The target is Peptidase M15.

Target sequence: MDNDFLQRLDKARELAGVPFVINSGFRCAKHNKKIGGVPNSAHLRGLAADIAVPDNETRYKILYGLIKAGFRRIGIAKNFIHTDIDIVTKPYPRMWLYY

Starting nanobody, numbered sequentially along its chain: EVQLLESGGGLVQAGDSLRLSCAASGRTSTIAATGWFRQAPGKEREFVAAILSPGGTTYYADSVKGRFTISRDNAKNTVYLQMNSLKPEDTAIYYCAAARIIFIPRVGSPGSYSYWGQGTQVTVSS

Every structure and outcome here is a model's prediction, not an experimental measurement.

Would a candidate with I to F at position 102 and P to L at position 105 be predicted to bind better or worse than its parent, the starting design?

Result: Far worse, with no reliable pose. In the parent, binder I102 lies against target V21 and forms backbone hydrogen bonds with target F20 and I22, while binder P105 only grazes target I22. Bulkier side chains may disturb this pairing of backbones, but either swap could be responsible.

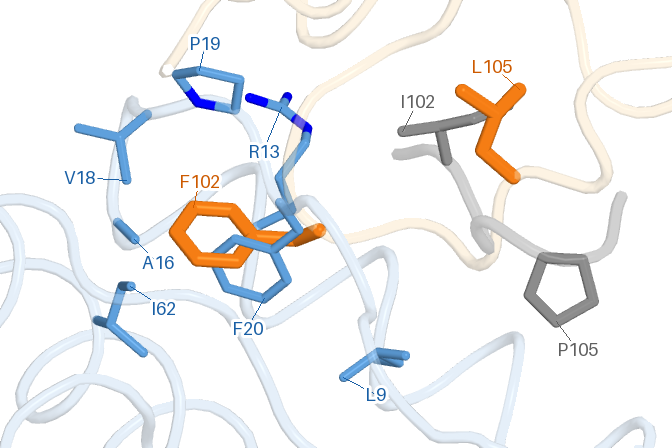
Swaps to F102 and L105, overlaid on the parent's pose near target R13, P19 and F20, with old side chains gray, new ones orange and target residues blue. Here and below, any dashes link polar atoms that lie close in one sampled model; the text counts only contacts that most of the models share.

Would you expect T to M at position 30, with I to W at position 101, to loosen the binder's hold?

Result: Yes, the predicted hold loosens greatly. In CDR1, M30 settles against target R13, G17 and V18, where T30 made only glancing contact. In CDR3, W101 keeps target R13 and F20 but trades D10 for L6 and I22. Binder R100 loses its backbone hydrogen bond to target F20, and binder F103 leaves target L6, suggesting that added bulk displaces the loop.

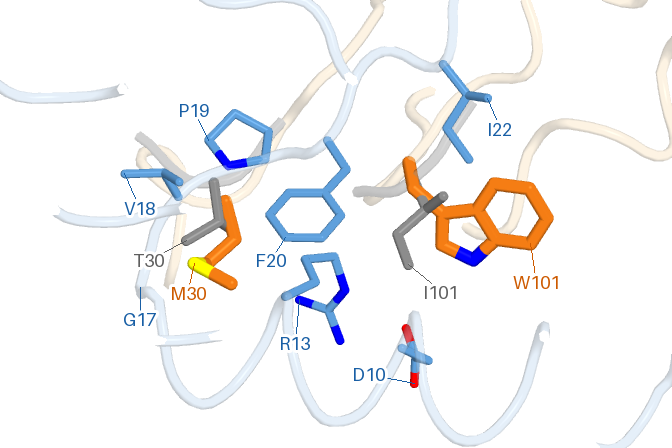
Swaps to M30 and W101, with target D10, R13, G17 and F20.

What is the expected binding outcome of A to Y at position 32 with R to W at position 100?

Result: Probably much diminished binding, as no dependable pose emerges. The binder's small A32 rests on target P19, and its R100 lies along target R13 and bonds to the backbone of target F20. Either large ring might crowd this region.

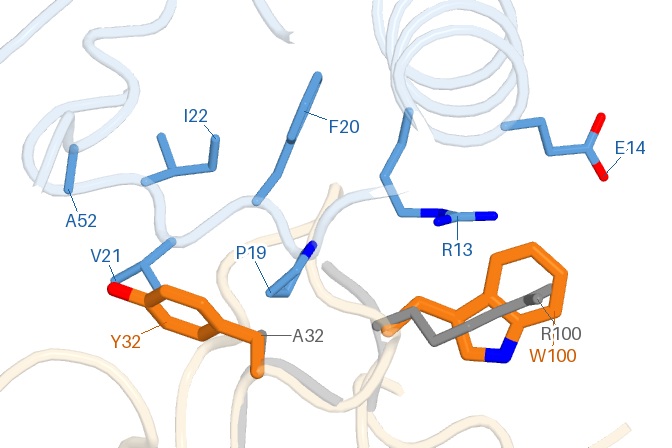
Swaps to Y32 and W100, overlaid on the parent's pose near target R13, P19 and F20.

Does R to Y at position 100 bring about stronger predicted binding than the parent's?

Result: No, the two roughly match. Y100 preserves the contact with target R13 and the bond to target F20, while removing a positive charge beside that arginine. However, binder R27 now approaches target R13, perhaps reintroducing the repulsion. The parent stays.

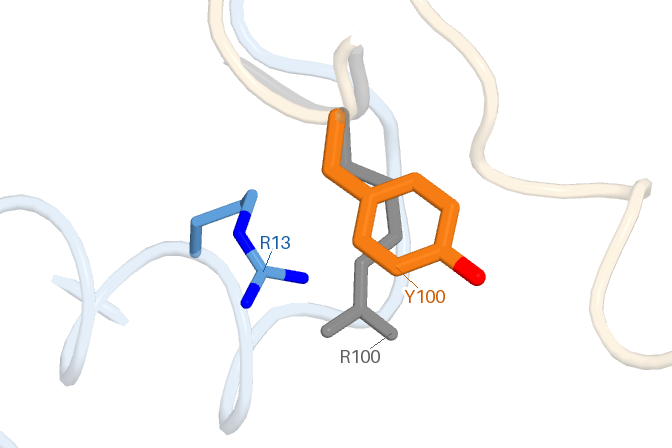
The swap to Y100, with target R13.

Compare the parent with a candidate carrying R to E at position 100: which is predicted to bind more tightly?

Result: The candidate, which becomes the parent. E100 retains the packing on target R13 and the backbone bond to target F20, and adds a salt bridge to R13. Turning repulsion into attraction probably explains the gain. Binder F103 also picks up target L9.

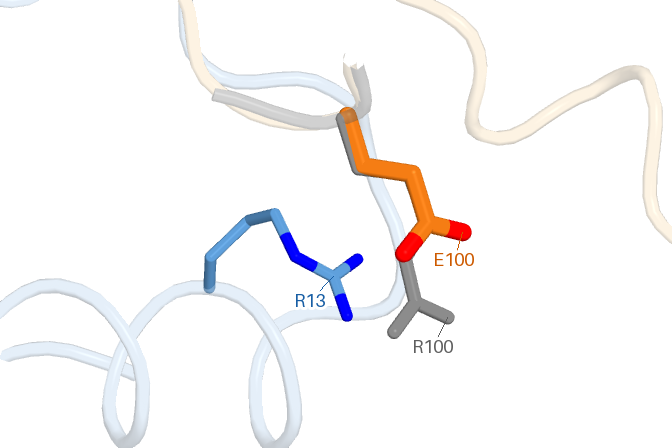
The swap to E100, with target R13.

What would you expect from I to M at position 102 with F to W at position 103?

Result: Expect much weaker binding; the model cannot place this candidate with confidence. Binder F103 fits among target M1, L6, L9, I22 and G25, a largely hydrophobic patch. Tryptophan may be too large there, or M102 may unsettle the neighboring backbone bonds.

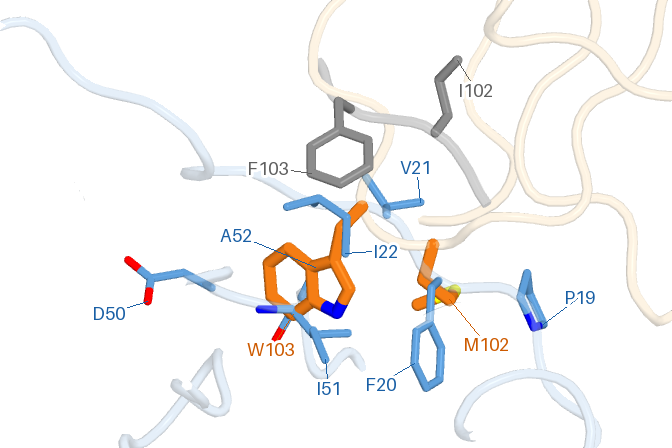
Swaps to M102 and W103, overlaid on the parent's pose near target F20, V21 and I22.

With E100 in place, would I to F at position 102 and P to L at position 105 make predicted binding better or worse?

Result: Far worse again, without a credible pose. The added salt bridge apparently cannot compensate for altering I102, which pairs with target F20 and I22, together with P105, which skims target I22 and N23.

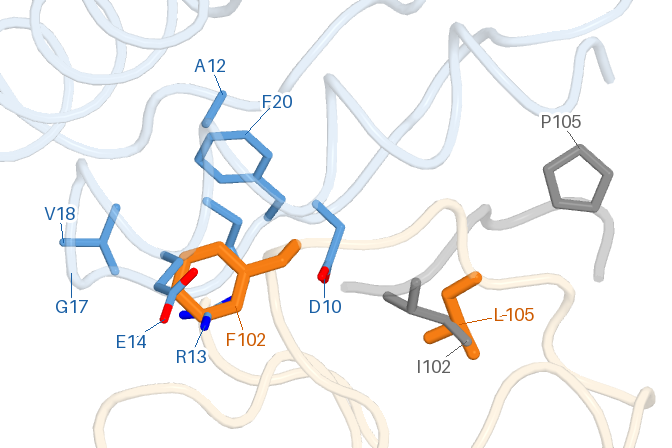
Swaps to F102 and L105, overlaid on the parent's pose near target D10, R13 and F20.

Would you expect I to L at positions 101 and 102 to loosen the hold?

Result: No, the predicted hold is essentially unchanged, and the parent stays. L101 keeps target L9, R13, F20 and I22 and adds D10. L102 preserves both backbone bonds but loses target V21, and binder F103 loses target L9. Similar size and hydrophobicity probably make leucine acceptable at both positions.

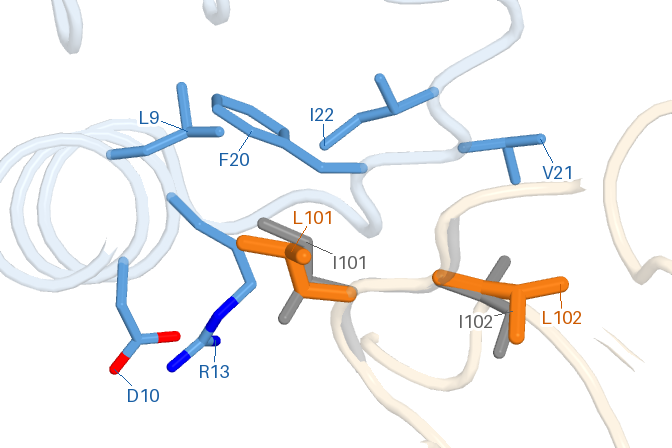
Swaps to L101 and L102, with target L9, R13, F20, V21 and I22.

What is the expected binding outcome of I to W at position 101 alone?

Result: Probably much diminished binding. W101 reaches target L6 and forms a hydrogen bond with target D10, but gives up target L9 and I22. Binder F103 loses target L9 and G25. This swap does the damage by itself, likely because the rigid ring fits poorly between the target's helix and strand.

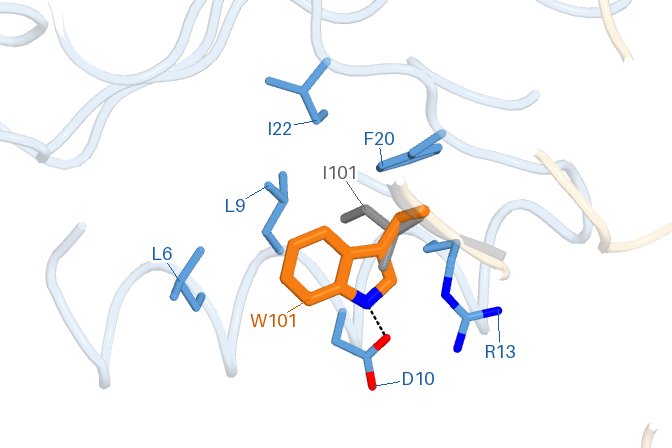
The swap to W101, with target L6, L9, D10 and I22.

Does A to T at position 32, with R to L at position 106, strengthen predicted binding?

Result: No, it weakens sharply, and the pose becomes uncertain. Binder R106 has no lasting target contact, whereas A32 sits on target P19. A branched threonine may not fit there, though L106 could also affect the loop's shape.

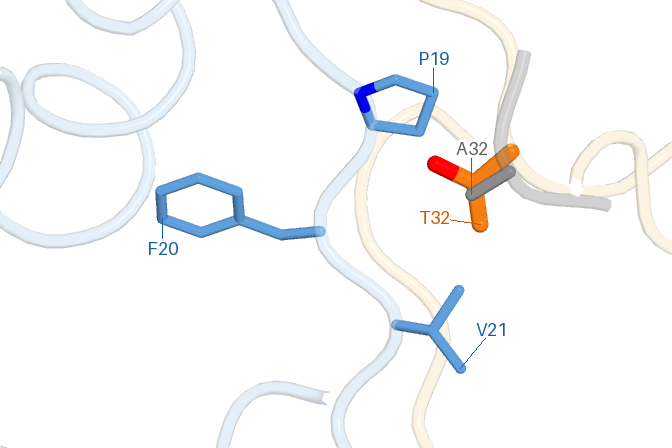
The swap to T32, with target P19, F20 and V21.

Which is predicted to bind more tightly, the parent or a candidate with T to S at position 30 and F to S at position 103?

Result: The parent, by a wide margin. S103 merely brushes target I22, abandoning the hydrophobic patch that F103 covers. That loss is the likelier cause, although S30 also drops faint contacts with target R13 and G17.

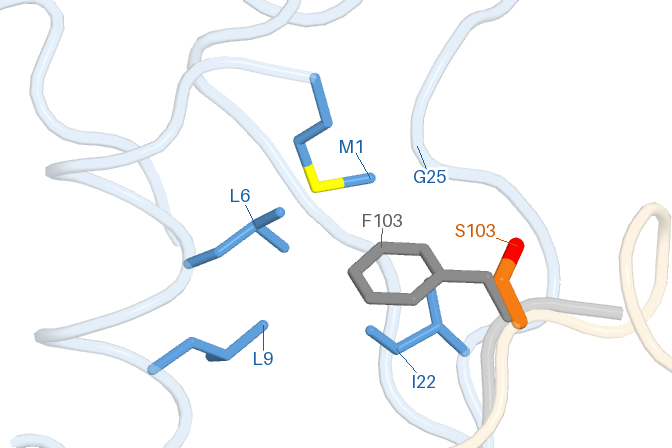
The swap to S103, with target M1, L6, L9, I22 and G25.

What would you expect from I to V at position 31?

Result: Expect roughly unchanged binding, so the parent stays. Both side chains only skim target P19, and trimming one carbon at this edge seems to matter little, even though binder F103 loses target L9.

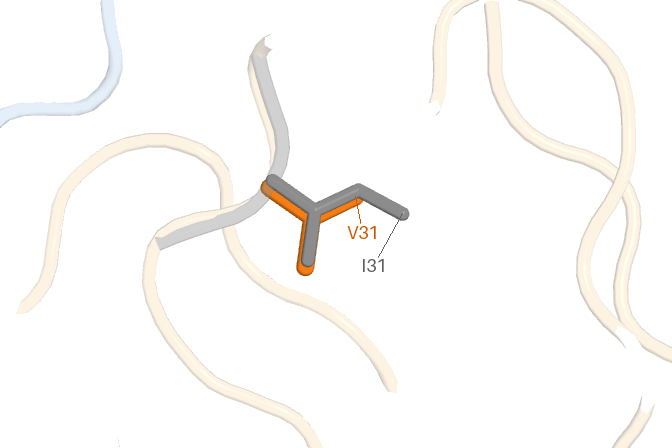
The swap to V31, with no target residue near enough to draw.

Would P to I at position 54, with I to V at position 104, be predicted to bind better or worse than the parent?

Result: Better, and both swaps are carried forward. In CDR2, binder P54 contacts only target V21, whereas I54 also reaches target A52 and the target's own P54. The shorter V104 releases target V21 but keeps target N23 and the backbone bond to target I22. Broader hydrophobic coverage by I54 is a plausible cause, though neither swap is tested alone.

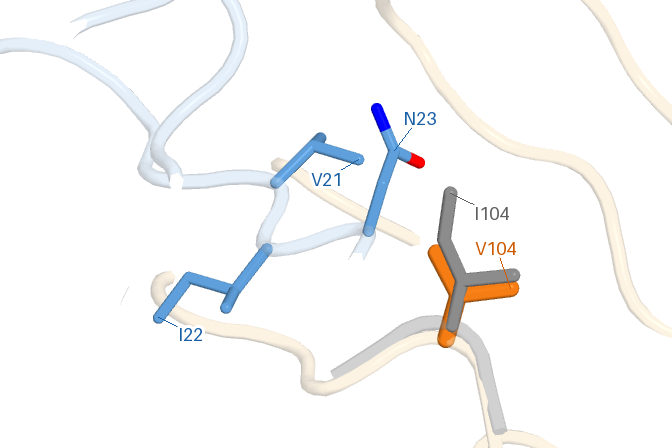
The swap to V104, with target V21, I22 and N23.

Would you expect T to A at position 30, with E to D at position 100, to loosen the hold?

Result: Yes, the predicted hold loosens considerably. D100 still forms the salt bridge with target R13, but its charge now lies close to the like charge of target D10. A30 sheds light contacts with target R13, G17 and V18. Binder I54 also loses target A52, and binder F103 loses target G25. Repulsion may contribute, but the swaps cannot be separated.

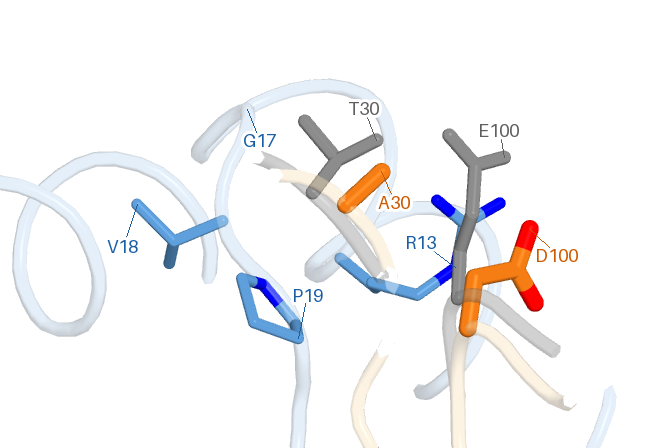
Swaps to A30 and D100, with target R13, G17, V18 and P19.

What is the expected binding outcome of I to M at position 101 with P to D at position 105?

Result: Probably improved binding, and this candidate becomes the parent. M101 keeps target L9, F20 and I22 and adds D10, while binder F103 loses target L9. D105 gives up proline's faint contacts with target I22 and N23. Flexible methionine may fit the hydrophobic surface more closely, although D105 could help indirectly.

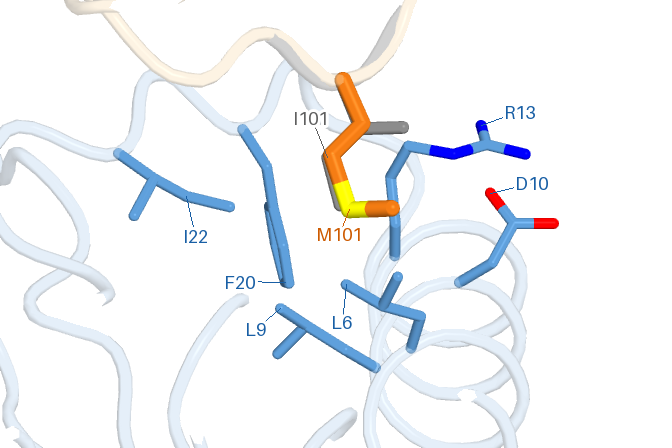
The swap to M101, with target L9, D10, F20 and I22.

Does S to T at position 29, with F to L at position 103, strengthen predicted binding?

Result: No, it about matches the parent, which stays. Position 29 grazes target P19 either way. L103 loses target G25 but still covers target M1, L6 and I22, suggesting that this patch needs hydrophobic bulk but not necessarily a ring.

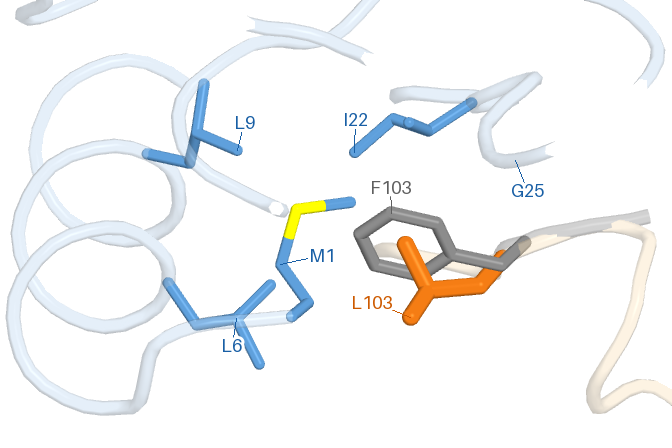
The swap to L103, with target M1, L6, I22 and G25.

Compare the parent with a candidate carrying L to Y at position 52: which is predicted to bind more tightly?

Result: The parent. Binder L52 lightly touches target V21, and Y52 makes no consistent target contact. So small a contact change does not readily explain the decline.

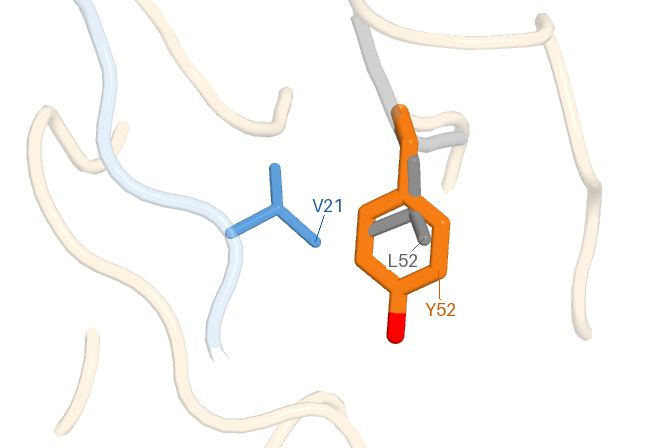
The swap to Y52, with target V21.

What would you expect from A to W at position 32 with F to K at position 103?

Result: Expect far weaker binding, with no trustworthy pose. W32 puts a large ring where alanine meets target P19, and K103 brings a charge to the patch around target M1, L6 and I22. Either could disrupt the interface.

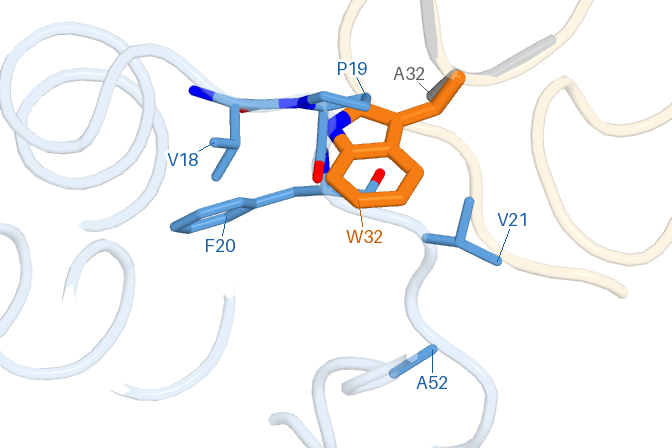
The swap to W32, overlaid on the parent's pose near target P19, F20 and V21.

Would D to S at position 105, with R to G at position 106, be predicted to bind better or worse than the parent?

Result: Neither; it is about the same, and the parent stays. Neither position holds a stable target contact before or after, so these two charges appear dispensable together.

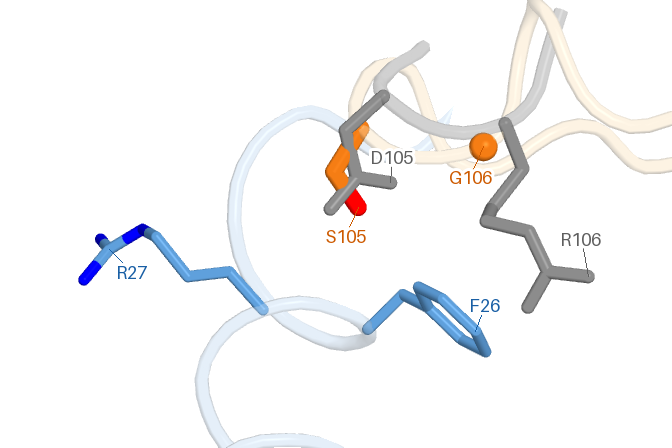
Swaps to S105 and G106, with target F26 and R27.

The best design carries I54, E100, M101, V104 and D105. It has a confidently modelled interface and is predicted to bind far better than the start.

Final sequence: EVQLLESGGGLVQAGDSLRLSCAASGRTSTIAATGWFRQAPGKEREFVAAILSIGGTTYYADSVKGRFTISRDNAKNTVYLQMNSLKPEDTAIYYCAAAEMIFVDRVGSPGSYSYWGQGTQVTVSS

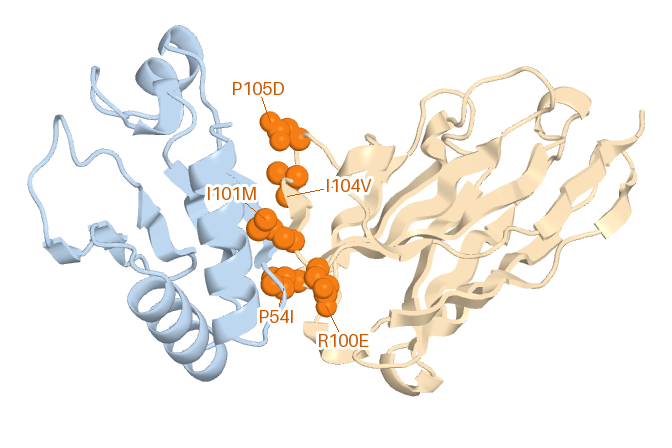
The final complex, with the target pale blue, the binder pale orange and side chains that differ from the start as orange spheres.

Against this target, the predictions favor a CDR3 that pairs its backbone with the strand at target F20 and I22, through binder positions 100, 102 and 104. They favor glutamate at 100 opposite target R13, methionine at 101 against target L9, F20 and I22, isoleucine or leucine at 102, phenylalanine or leucine at 103 over target M1 and L6, and a branched hydrophobic residue at 104. Outside CDR3, the favored design has a small alanine at 32 on target P19 and isoleucine at 54 across target V21, A52 and P54.

The clearest things to avoid are tryptophan at 101, tyrosine at 52 and the starting arginine at 100. Larger residues at 32, aspartate or tryptophan at 100, phenylalanine or methionine at 102, and serine, lysine or tryptophan at 103 are also suspect, though each fares poorly only in combination with another swap.